Let's begin with a phenylalanine. It sits in a loop of our target, a peptidase from Actinomycetes, with a proline right beside it, and all three CDRs of our starting nanobody meet around its ring.

Here is the target: MNELNALEGWGFPVRTSRGGEARGRSIADQAERMVEWLNKLVGEFRIPTLYVVGADDWAAVAAFPVYGMPHAEADRIVVGQEPAQFWTVVLDSVAPVLAGHDRAELRRVYGDPVTLSSFADLLVSHEIGHYLHSLGEPANPTAFWLREMLANLALQGYVSEVEPQREEALLTVVRIVWGGSRQWPLYELRDMFRAPELDGSNYVWFEFGLQTLTKRLWANAGATALRCLIDMLNGPALTHDEAIDAIHAIDPGVAADLRRWPHFLAT

And here is the starting binder: EVQLVESGGGLVQPGRSLTLSCAASGFTSPIVAYGWYRQAPGKQRELVAAIFVRITEYADSVKGRFTISRDNAKNSIYLQMNSLRPEDTALYYCAAAVRGRRETRYWGQGTQVTVSS

The two are predicted to dock like this:
């Protein structure tokens, strides 16, 4: 484990597994663009050490035991050198109910066989978004989904403003899974916090519903929406209805869809 | 107070089986994932098995012999260890990851497994 390489050239420390330096530089370059973009919007934004490590180094570095799942901690962001096998499980869980045109669209965007590498590579920016709020225990289930919505909005804003050529890779699987007809154990937004423990594909479905809404929220309100969500999470704890009411002030349409969750379509 | 308590270790002959248990208590946020780790004398701690929902991962040295499982109603996880070998001798720890905090990993005290004739 003490054989990690320290790479130079960014405004934050970068550590990589041996042999993963090219991958580590690529992820670090994205992280730096994200940090610089967020600094322009919120000022004085920083991230801790970025770790980009292979499976053999994962146990020594990562709090999350399943290899490749990106996560943010107080003193580090940890990213796998390869995409997590988790995304194959997600695709397999929805494959039986996909329409033929959706299968064709996944192949067009993500290759044949379908791999979600181009989607998964964006997720370091979702994890960076979590440094816009406190990393302590969320005050309530509402804070849980609000934190995820904020991180998804930050990812959406980054893609829309800094790397618009990657928007198709971000949103194609989001649209297809959210719009699909798969049945789930949990549907209510208030219950999202339970999904990671119960069913990882159900959790992804919640995340993709939020991403669908943050695409619209960014288009309608941009950085104002980002600052609003930051203020909500850094202020007194909100109830579910109070959070939606606050979002109504920025975007009544998104608030309406949050109230009728999950009964809305990507538009 | 957050606790993880391992049990089920012991002395066994090669080729036999053991089941380790880990009971979690005192957690106020959902546990997202669990791992079983082991540390042999003079070696670094290594991941043996991990579980996230229905996704399981295993160290190559235990694939096909060990099985991780969880029982959410009991807030517990298990490690079924079959065809035990002397090189499986170690102190076995469970760990839990909780999403929504700093992704902090919580550890148990460990339970000893000794495989010897």
């Amino acid at each position: 484990m003490n054989e990690l390489n320290a790479l130079e050239g960014w405004g934050f420390p970068v550590r990589t597994s041996r042999g993963g330096e090219a991958r580590g530089r690529s992820i670090a370059d994205q992280a730096e663009r994200m940090v610089e973009w967020l600094n322009k919007l919120v000022g004085e934004f920083r991230i801790p050490t970025l770790y980009v490590v292979g499976a053999d180094d994962w146990a020594a570095v990562a709090a999350f035991p399943v290899y490749g799942m990106p996560h943010a901690e107080a003193d580090r962001i940890v990213v796998g050198q390869e995409p997590a096998q988790f995304w194959t499980v997600v695709l397999d869980s929805v494959a039986p109910v996909l329409a033929g045109h959706d299968r064709a669209e996944l192949r067009r965007v993500y290759g044949d066989p379908v791999t979600l590498s181009s989607f998964a590579d964006l997720l370091v920016s979702h994890e960076i978004g979590h440094y816009l709020h406190s990393l302590g225990e969320p005050a309530n289930p509402t804070a849980f989904w609000l934190r995820e919505m904020l991180a998804n909005l930050a990812l959406q804003g980054y893609v829309s403003e800094v790397e618009p050529q990657r928007e198709e890779a971000l949103l194609t699987v989001v649209r297809i899974v959210w719009g699909g007809s798969r049945q789930w154990p949990l549907y209510e937004l208030r219950d999202m916090f339970r999904a990671p423990e119960l069913d990882g594909s159900n959790y992804v479905w919640f995340e993709f519903g939020l991403q669908t809404l943050t695409k619209r929220l960014w288009a309608n309100a941009g950085a104002t929406a980002l600052r609003c969500l930051i203020d909500m999470l850094n202020g007194p704890a909100l109830t579910h209805d109070e959070a939606i009411d606050a979002i109504h002030a920025i975007d009544p349409g998104v608030a309406a869809d949050l109230r009728r969750w999950p009964h809305f379509l990507a538009t | 107070e957050v606790q993880l308590v391992e049990s089920g270790g012991g002395l066994v002959q090669p080729g036999r089986s053991l089941t380790l248990s880990c009971a979690a208590s005192g957690f106020t946020s959902p546990i997202v994932a669990y791992g079983w780790y082991r540390q042999a004398p003079g070696k670094q701690r290594e991941l043996v098995a991990a579980i996230f929902v229905r996704i399981t991962e295993y160290a190559d040295s235990v694939k096909g012999r060990f099985t991780i499982s969880r029982d959410n109603a009991k807030n517990s996880i298990y490690l079924q260890m079959n065809s035990l070998r002397p090189e499986d001798t170690a102190l076995y720890y469970c760990a839990a990851a909780v999403r929504g905090r700093r992704e902090t990993r919580y550890w148990g005290q460990g339970t000893q497994v000794t495989v010897s004739s």

We number each chain sequentially, without an antibody scheme. Every structure and binding outcome here comes from computation rather than experiment. Each variant is built on, and compared with, the best design so far, which I call the template.

The Val32Tyr+Gly35Pro+Ile55Leu+Glu57Asp variant is predicted to compromise affinity for the target. In the template, Val32 of CDR1 lies against that phenylalanine, target Phe64, and Pro196, while Gly35 grazes target Pro65. In CDR2, Ile55 meets target Phe86 and Val89, and Glu57 hydrogen-bonds to the backbone of target Tyr67. The variant cannot be placed reliably, so crowding by tyrosine, backbone strain from proline and aspartate's shorter reach all remain guesses.

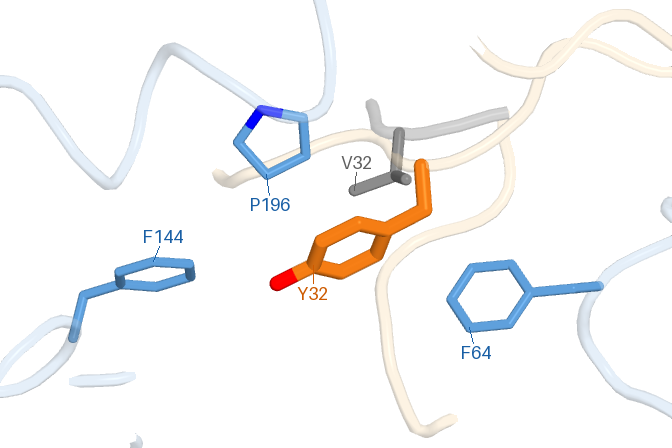
Val32Tyr, with the old side chain gray, the new one orange, and target Phe64, Phe144 and Pro196 blue. Here and below, any dashes link polar atoms that lie close in one sampled model; a bond that most other predictions lack is treated as absent in the text.

For Ala33Asp+Arg105Leu, the computed binding outlook is likely negative. Ala33 of CDR1 rests on target Phe64 and Pro65, and Arg105 of CDR3 bonds to the backbone of target Ala62. No trustworthy pose emerges. Pressing a charge against nonpolar rings could be costly, as could losing the hydrogen bond.

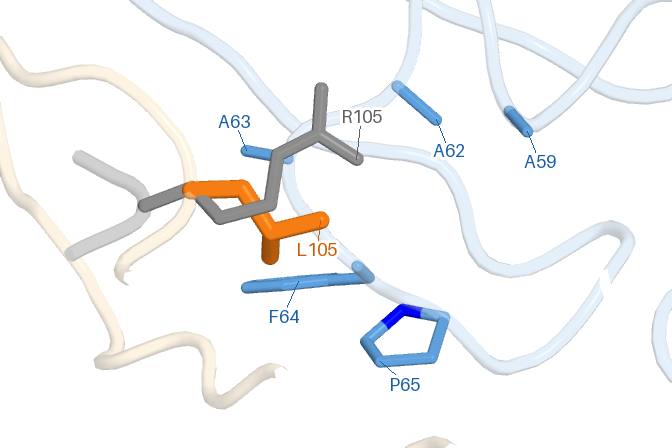
Arg105Leu near target Ala62, Ala63, Phe64 and Pro65.

It would seem that Ile31His+Arg105Trp leaves predicted affinity lower. Ile31 of CDR1 only brushes target Glu197, whereas Arg105 has that backbone bond and leans on target Ala63. That makes position 105 a suspect, but with both changed and the pose uncertain, we cannot assign blame.

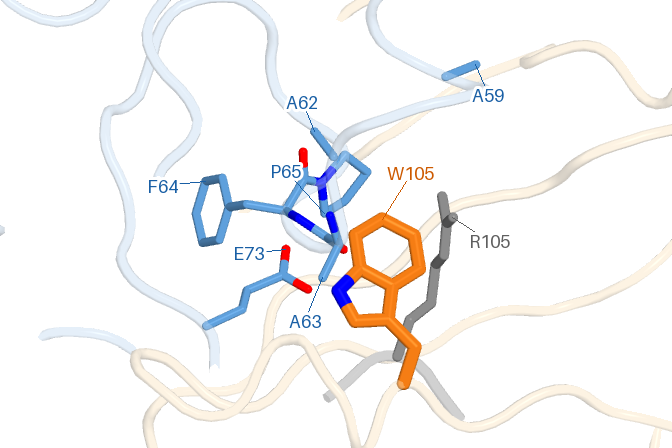
Arg105Trp laid onto the template's pose, near target Ala62, Ala63 and Glu73.

In this model, Phe52Trp+Arg101Asn appears to leave the binder far better at binding the target. In CDR2, tryptophan keeps the old ring's contacts with target Phe64, Val66 and Phe86, adds Met69, and hydrogen-bonds to the Pro196 backbone. In CDR3, where arginine simply lies on target Gly136, asparagine also reaches His133 and Arg147 and bonds to the backbone at Leu135 and Gly136. Either the larger ring or the closer polar fit could be responsible. Both substitutions enter the template.

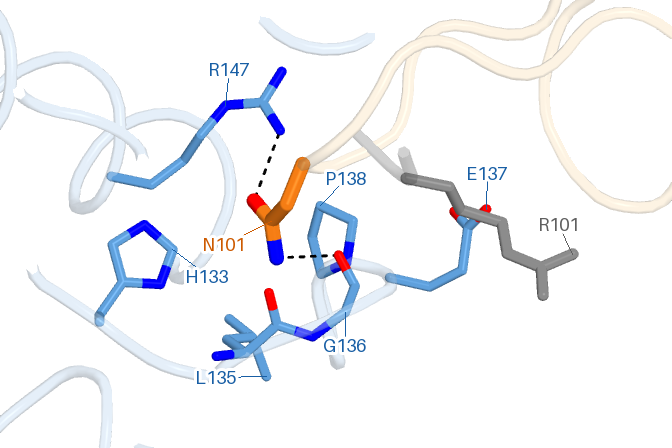
Arg101Asn among target His133, Leu135, Gly136 and Arg147.

With Glu57Phe, the modelled binder may well bind less avidly. Glutamate touches target Val66 and bonds to the Tyr67 backbone, while phenylalanine finds no lasting partner. Nearby, the binder's Trp52 loses its hydrogen bond and Ile55 leaves target Phe86, so the glutamate seems to help seat CDR2.

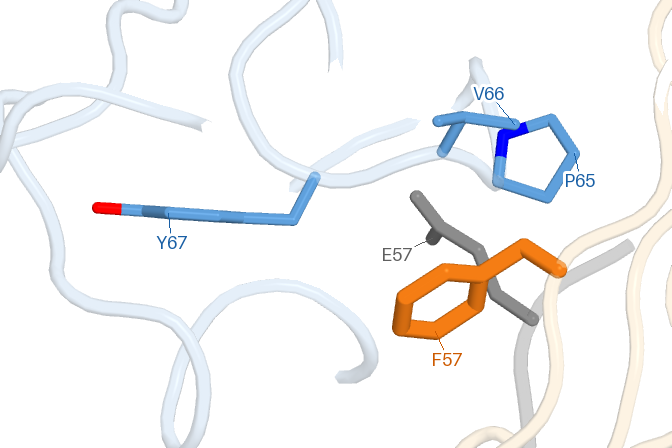
Glu57Phe beside target Pro65, Val66 and Tyr67.

Modelling Glu57Leu suggests much poorer binding. This time there is no dependable pose to inspect. Leucine is near glutamate in size but, like phenylalanine, has no side-chain acceptor for the backbone of target Tyr67, which points to polarity as the missing property.

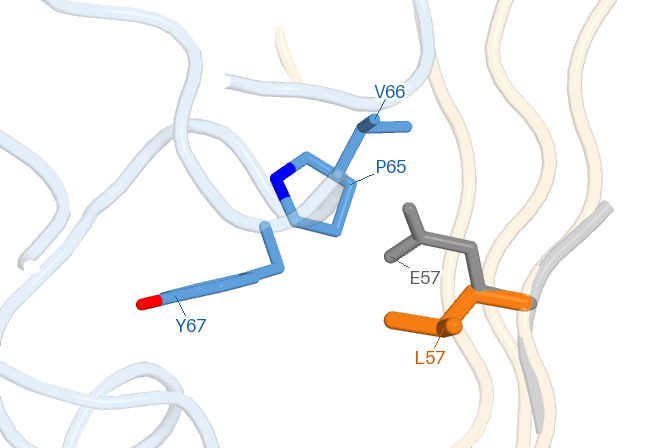
Glu57Leu laid onto the template's pose, beside target Pro65, Val66 and Tyr67.

The Arg102Phe substitution is predicted to boost affinity. This CDR3 arginine lies across target Glu73, Ala74 and Tyr131 and bonds to the His130 backbone. Phenylalanine gives up the bond, keeps those neighbours, and packs against target Ala72 and His130 too. A flat, nonpolar ring apparently fits here better than a flexible charged chain, and Phe102 joins the template.

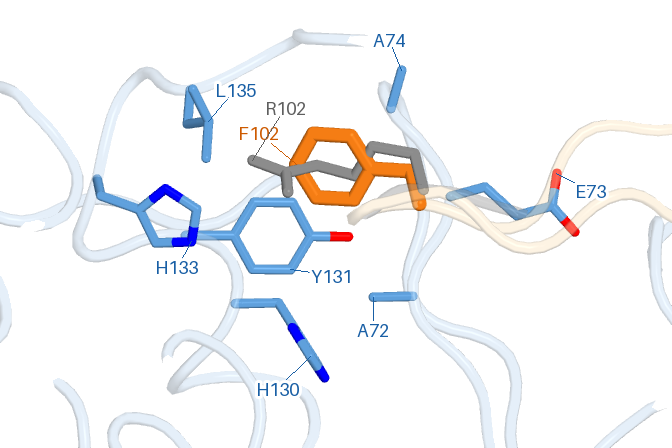
Arg102Phe among target Ala72, Glu73, Ala74, His130 and Tyr131.

For Trp52Phe+Val53Ser+Asn101Arg+Glu103Ile, the predicted binding outlook is likely positive. Positions 52 and 101 return to their starting residues: Phe52 loses the bond to target Pro196 but keeps most of the packing, and Arg101, like asparagine, engages target His130 and His133. In CDR2, Ser53 trades valine's contact with target Glu197 through Asp199 for a hydrogen bond to the Gly200 backbone.

In CDR3, Ile103 keeps glutamate's contacts with target Ala63, Phe64 and His71, and its backbone pairing with Ala72. Removing a charge from that largely nonpolar patch may help, though no substitution is isolated here. All four go forward.

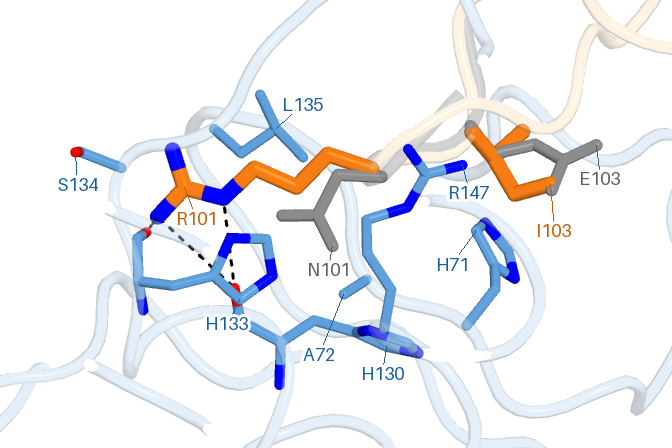
Asn101Arg+Glu103Ile with target His71, Ala72, His130 and His133.

It would seem that Ser29Pro leaves computed affinity about where it was. In CDR1, serine's hydrogen bond to target Glu137 goes, and proline makes no stable contact, although neighbouring Pro30 picks up target Phe193. The bond looks dispensable, perhaps because water can replace it. The template stays.

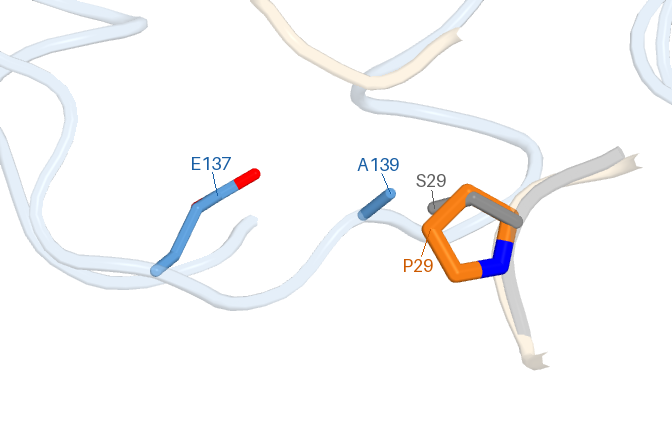
Ser29Pro near target Glu137 and Ala139.

In this model, Tyr34His+Gly100Asn+Arg101Ser+Ile103Asp appears to leave the binder worse at binding. Position 34 hardly meets target Pro65 either way. Asn100 and Ser101 bond to target Arg147, but arginine's bonds to His130 and His133 vanish, as does the salt bridge from binder Arg99 to target Glu148. Asp103 keeps its backbone pairing yet loses target Ala63 and Phe64. A short, charged side chain plausibly suits that patch poorly, though the blame may be shared.

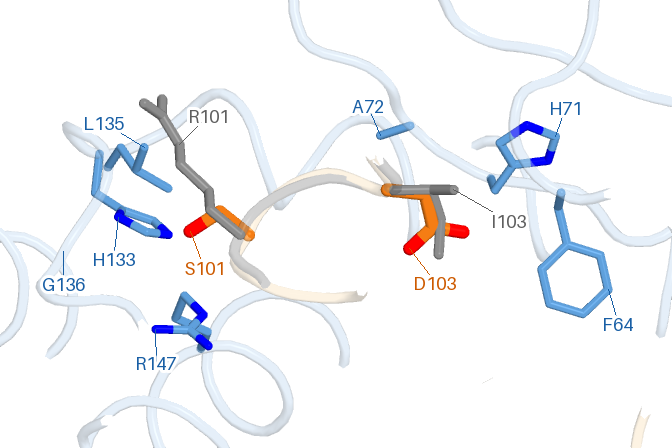
Arg101Ser+Ile103Asp with target Phe64, His71, Ala72 and Arg147.

With Tyr34Phe+Ser53Glu+Ala97Val+Arg101Ile, the binder is expected to bind less avidly. Position 34 stays marginal, and Val97 in CDR3 adds target Pro65 to alanine's contact with Phe64. Glu53 retains the bond to target Gly200 but brings its negative charge close to Asp199, while Ile101 drops arginine's hydrogen bonds. Repulsion is a reasonable explanation, though it is not tested alone.

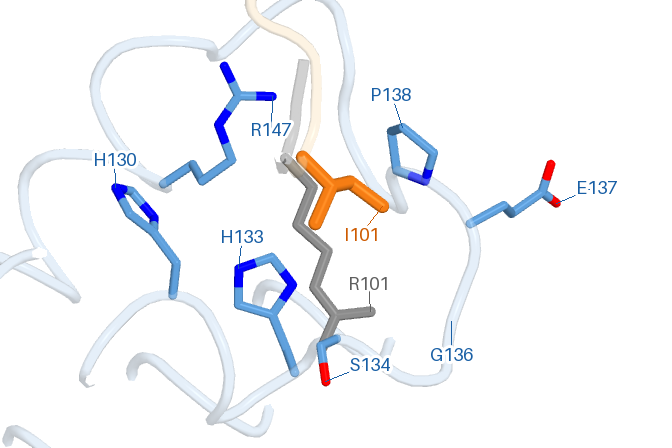
Arg101Ile near target His130, His133 and Gly136.

Modelling Thr28Met+Gly100Gln suggests essentially unchanged binding. Neither residue at CDR1 position 28 holds on to the target. Position 100 in CDR3 bonds to target Arg147 through its backbone, which glutamine still does, and its added touch on target Glu137 brings no evident benefit. We keep the template.

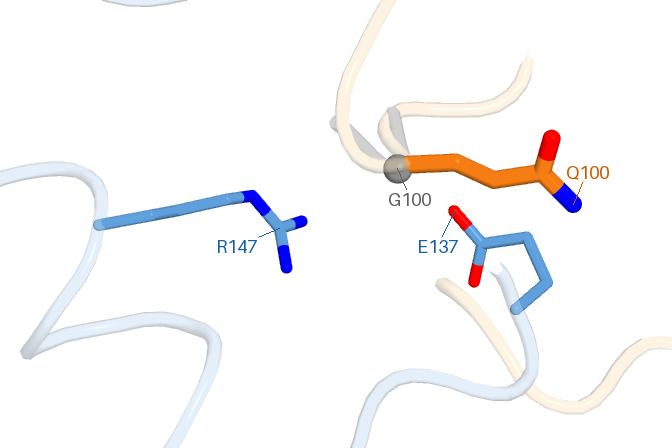
Gly100Gln beside target Glu137 and Arg147.

The Arg105His substitution compromises predicted affinity. Histidine still rests on target Ala63, but its hydrogen bond goes to the backbone of Ala63 instead of Ala62. Arginine's reach or charge probably matters, which would also fit the variants carrying leucine and tryptophan here.

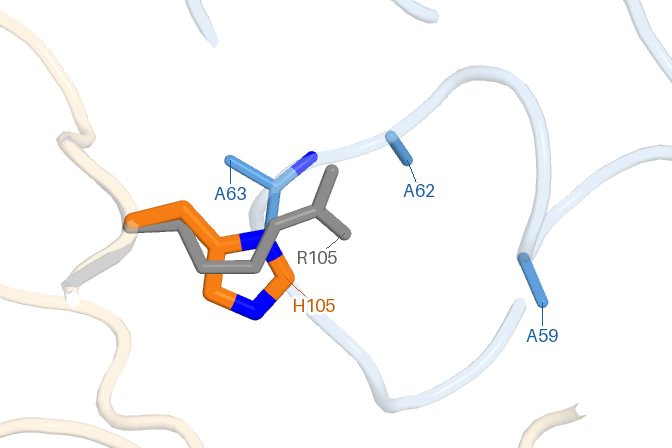
Arg105His beside target Ala59, Ala62 and Ala63.

For Arg54Tyr, the computed binding outlook is likely neutral. This CDR2 arginine sits near the like charge of target Arg182, whereas tyrosine lies on target Val89 and bonds to Ser201. That sounds favourable, so the contacts do not explain the result. Arg54 stays.

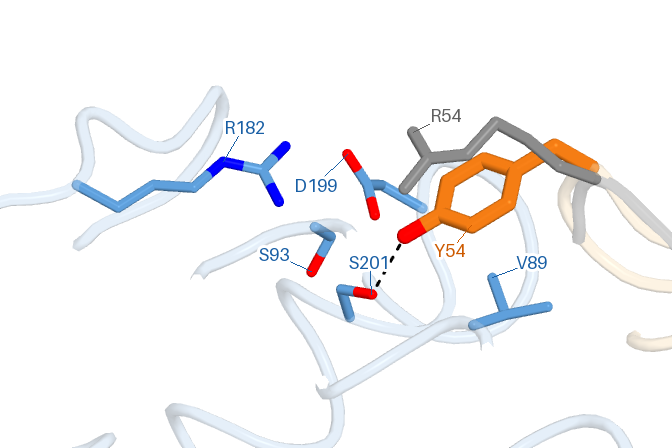
Arg54Tyr among target Val89, Arg182 and Ser201.

It would seem that Ser29Arg+Ile31His+Tyr34Phe+Phe102His leaves modelled affinity lower. Arg29 exchanges the bond to target Glu137 for backbone bonds at Pro138 and Ala139, His31 gains target Phe144 and Phe193, and position 34 remains peripheral. Meanwhile, binder Val32 loses target Pro196, and His102 loses target His130. A shifted CDR1 or a smaller, more polar ring at 102 could outweigh the new contacts.

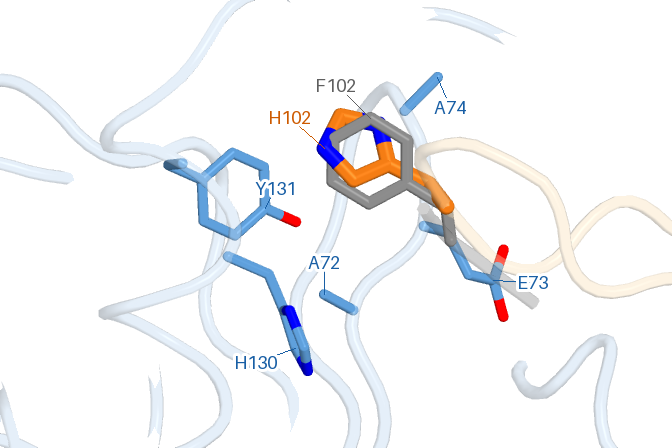
Phe102His among target Ala72, Glu73, Ala74, His130 and Tyr131.

In this model, Ser29Tyr+Gly100Lys appears to leave the binder no better or worse at binding. Tyrosine replaces serine's bond with packing against target Glu137 and Pro141 and a bond to the Pro138 backbone. Lysine preserves glycine's backbone bond to target Arg147 and also touches Glu137. Both positions again look tolerant, and the template stands.

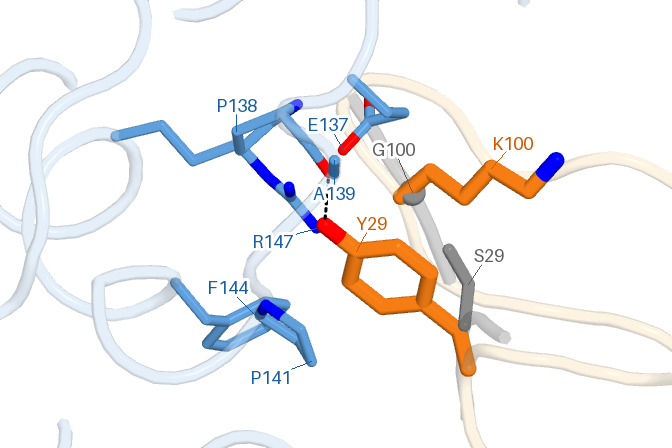
Ser29Tyr+Gly100Lys near target Glu137, Pro138, Pro141 and Arg147.

With Arg101Ala, the binder is expected to bind much as before. Arginine's bonds to the backbone of target His130 and His133 disappear, and alanine only skims the surface. Those bonds may barely repay the cost of immobilizing a long, charged side chain. This hints that the earlier losses involving Ser101 and Ile101 owe more to the accompanying substitutions. The template keeps Arg101.

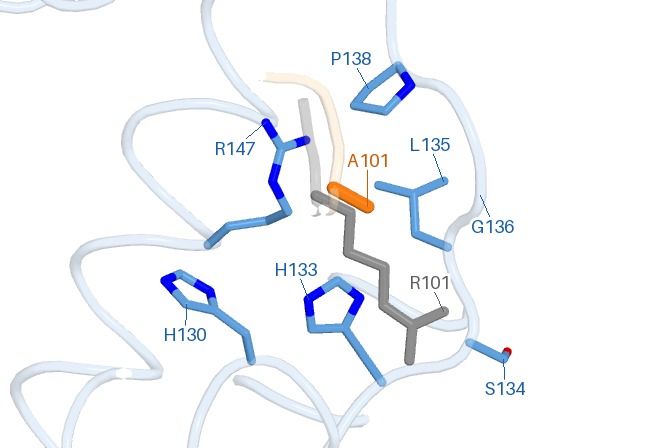
Arg101Ala near target His130, His133 and Ser134.

The best design overall is therefore the starting nanobody with Val53Ser+Arg102Phe+Glu103Ile. It is predicted to bind far better than the start, with a confidently modelled interface.

Here is its sequence: EVQLVESGGGLVQPGRSLTLSCAASGFTSPIVAYGWYRQAPGKQRELVAAIFSRITEYADSVKGRFTISRDNAKNSIYLQMNSLRPEDTALYYCAAAVRGRFITRYWGQGTQVTVSS

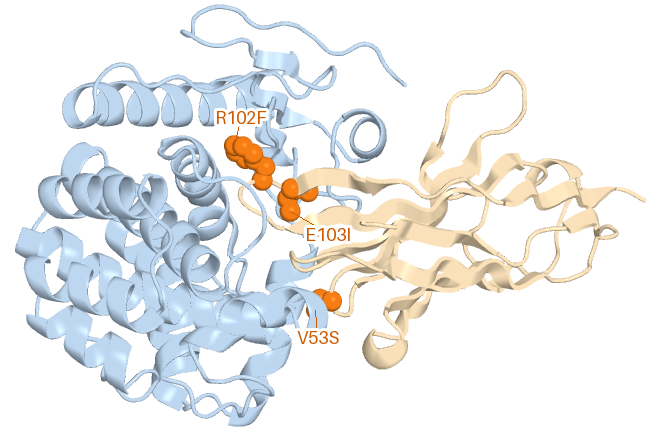
The whole final complex, with the target pale blue, the binder pale orange, and the side chains of Val53Ser+Arg102Phe+Glu103Ile as orange spheres.

So what does this target want? The predictions favour a nonpolar cover over its Phe64 and Pro65 region, supplied by binder Val32, Ala33, Ala97, Ile103 and an aromatic ring at 52, with Ile55 against target Phe86 and Val89. Single substitutions give the firmest advice: phenylalanine at 102 against target His130 and Tyr131, glutamate at 57 for the Tyr67 backbone, and arginine at 105 for the Ala62 backbone. Serine at 53 and isoleucine at 103 are favoured too, though only as part of a group.

Binder positions 28, 29, 54, 100 and 101 tolerate change, so an extra contact there need not mean progress. The predictions argue against hydrophobic replacements at 57 and against giving up Arg105. More tentatively, they argue against acidic side chains at 33 and 103, which face the nonpolar patch, and at 53, beside the target's Asp199.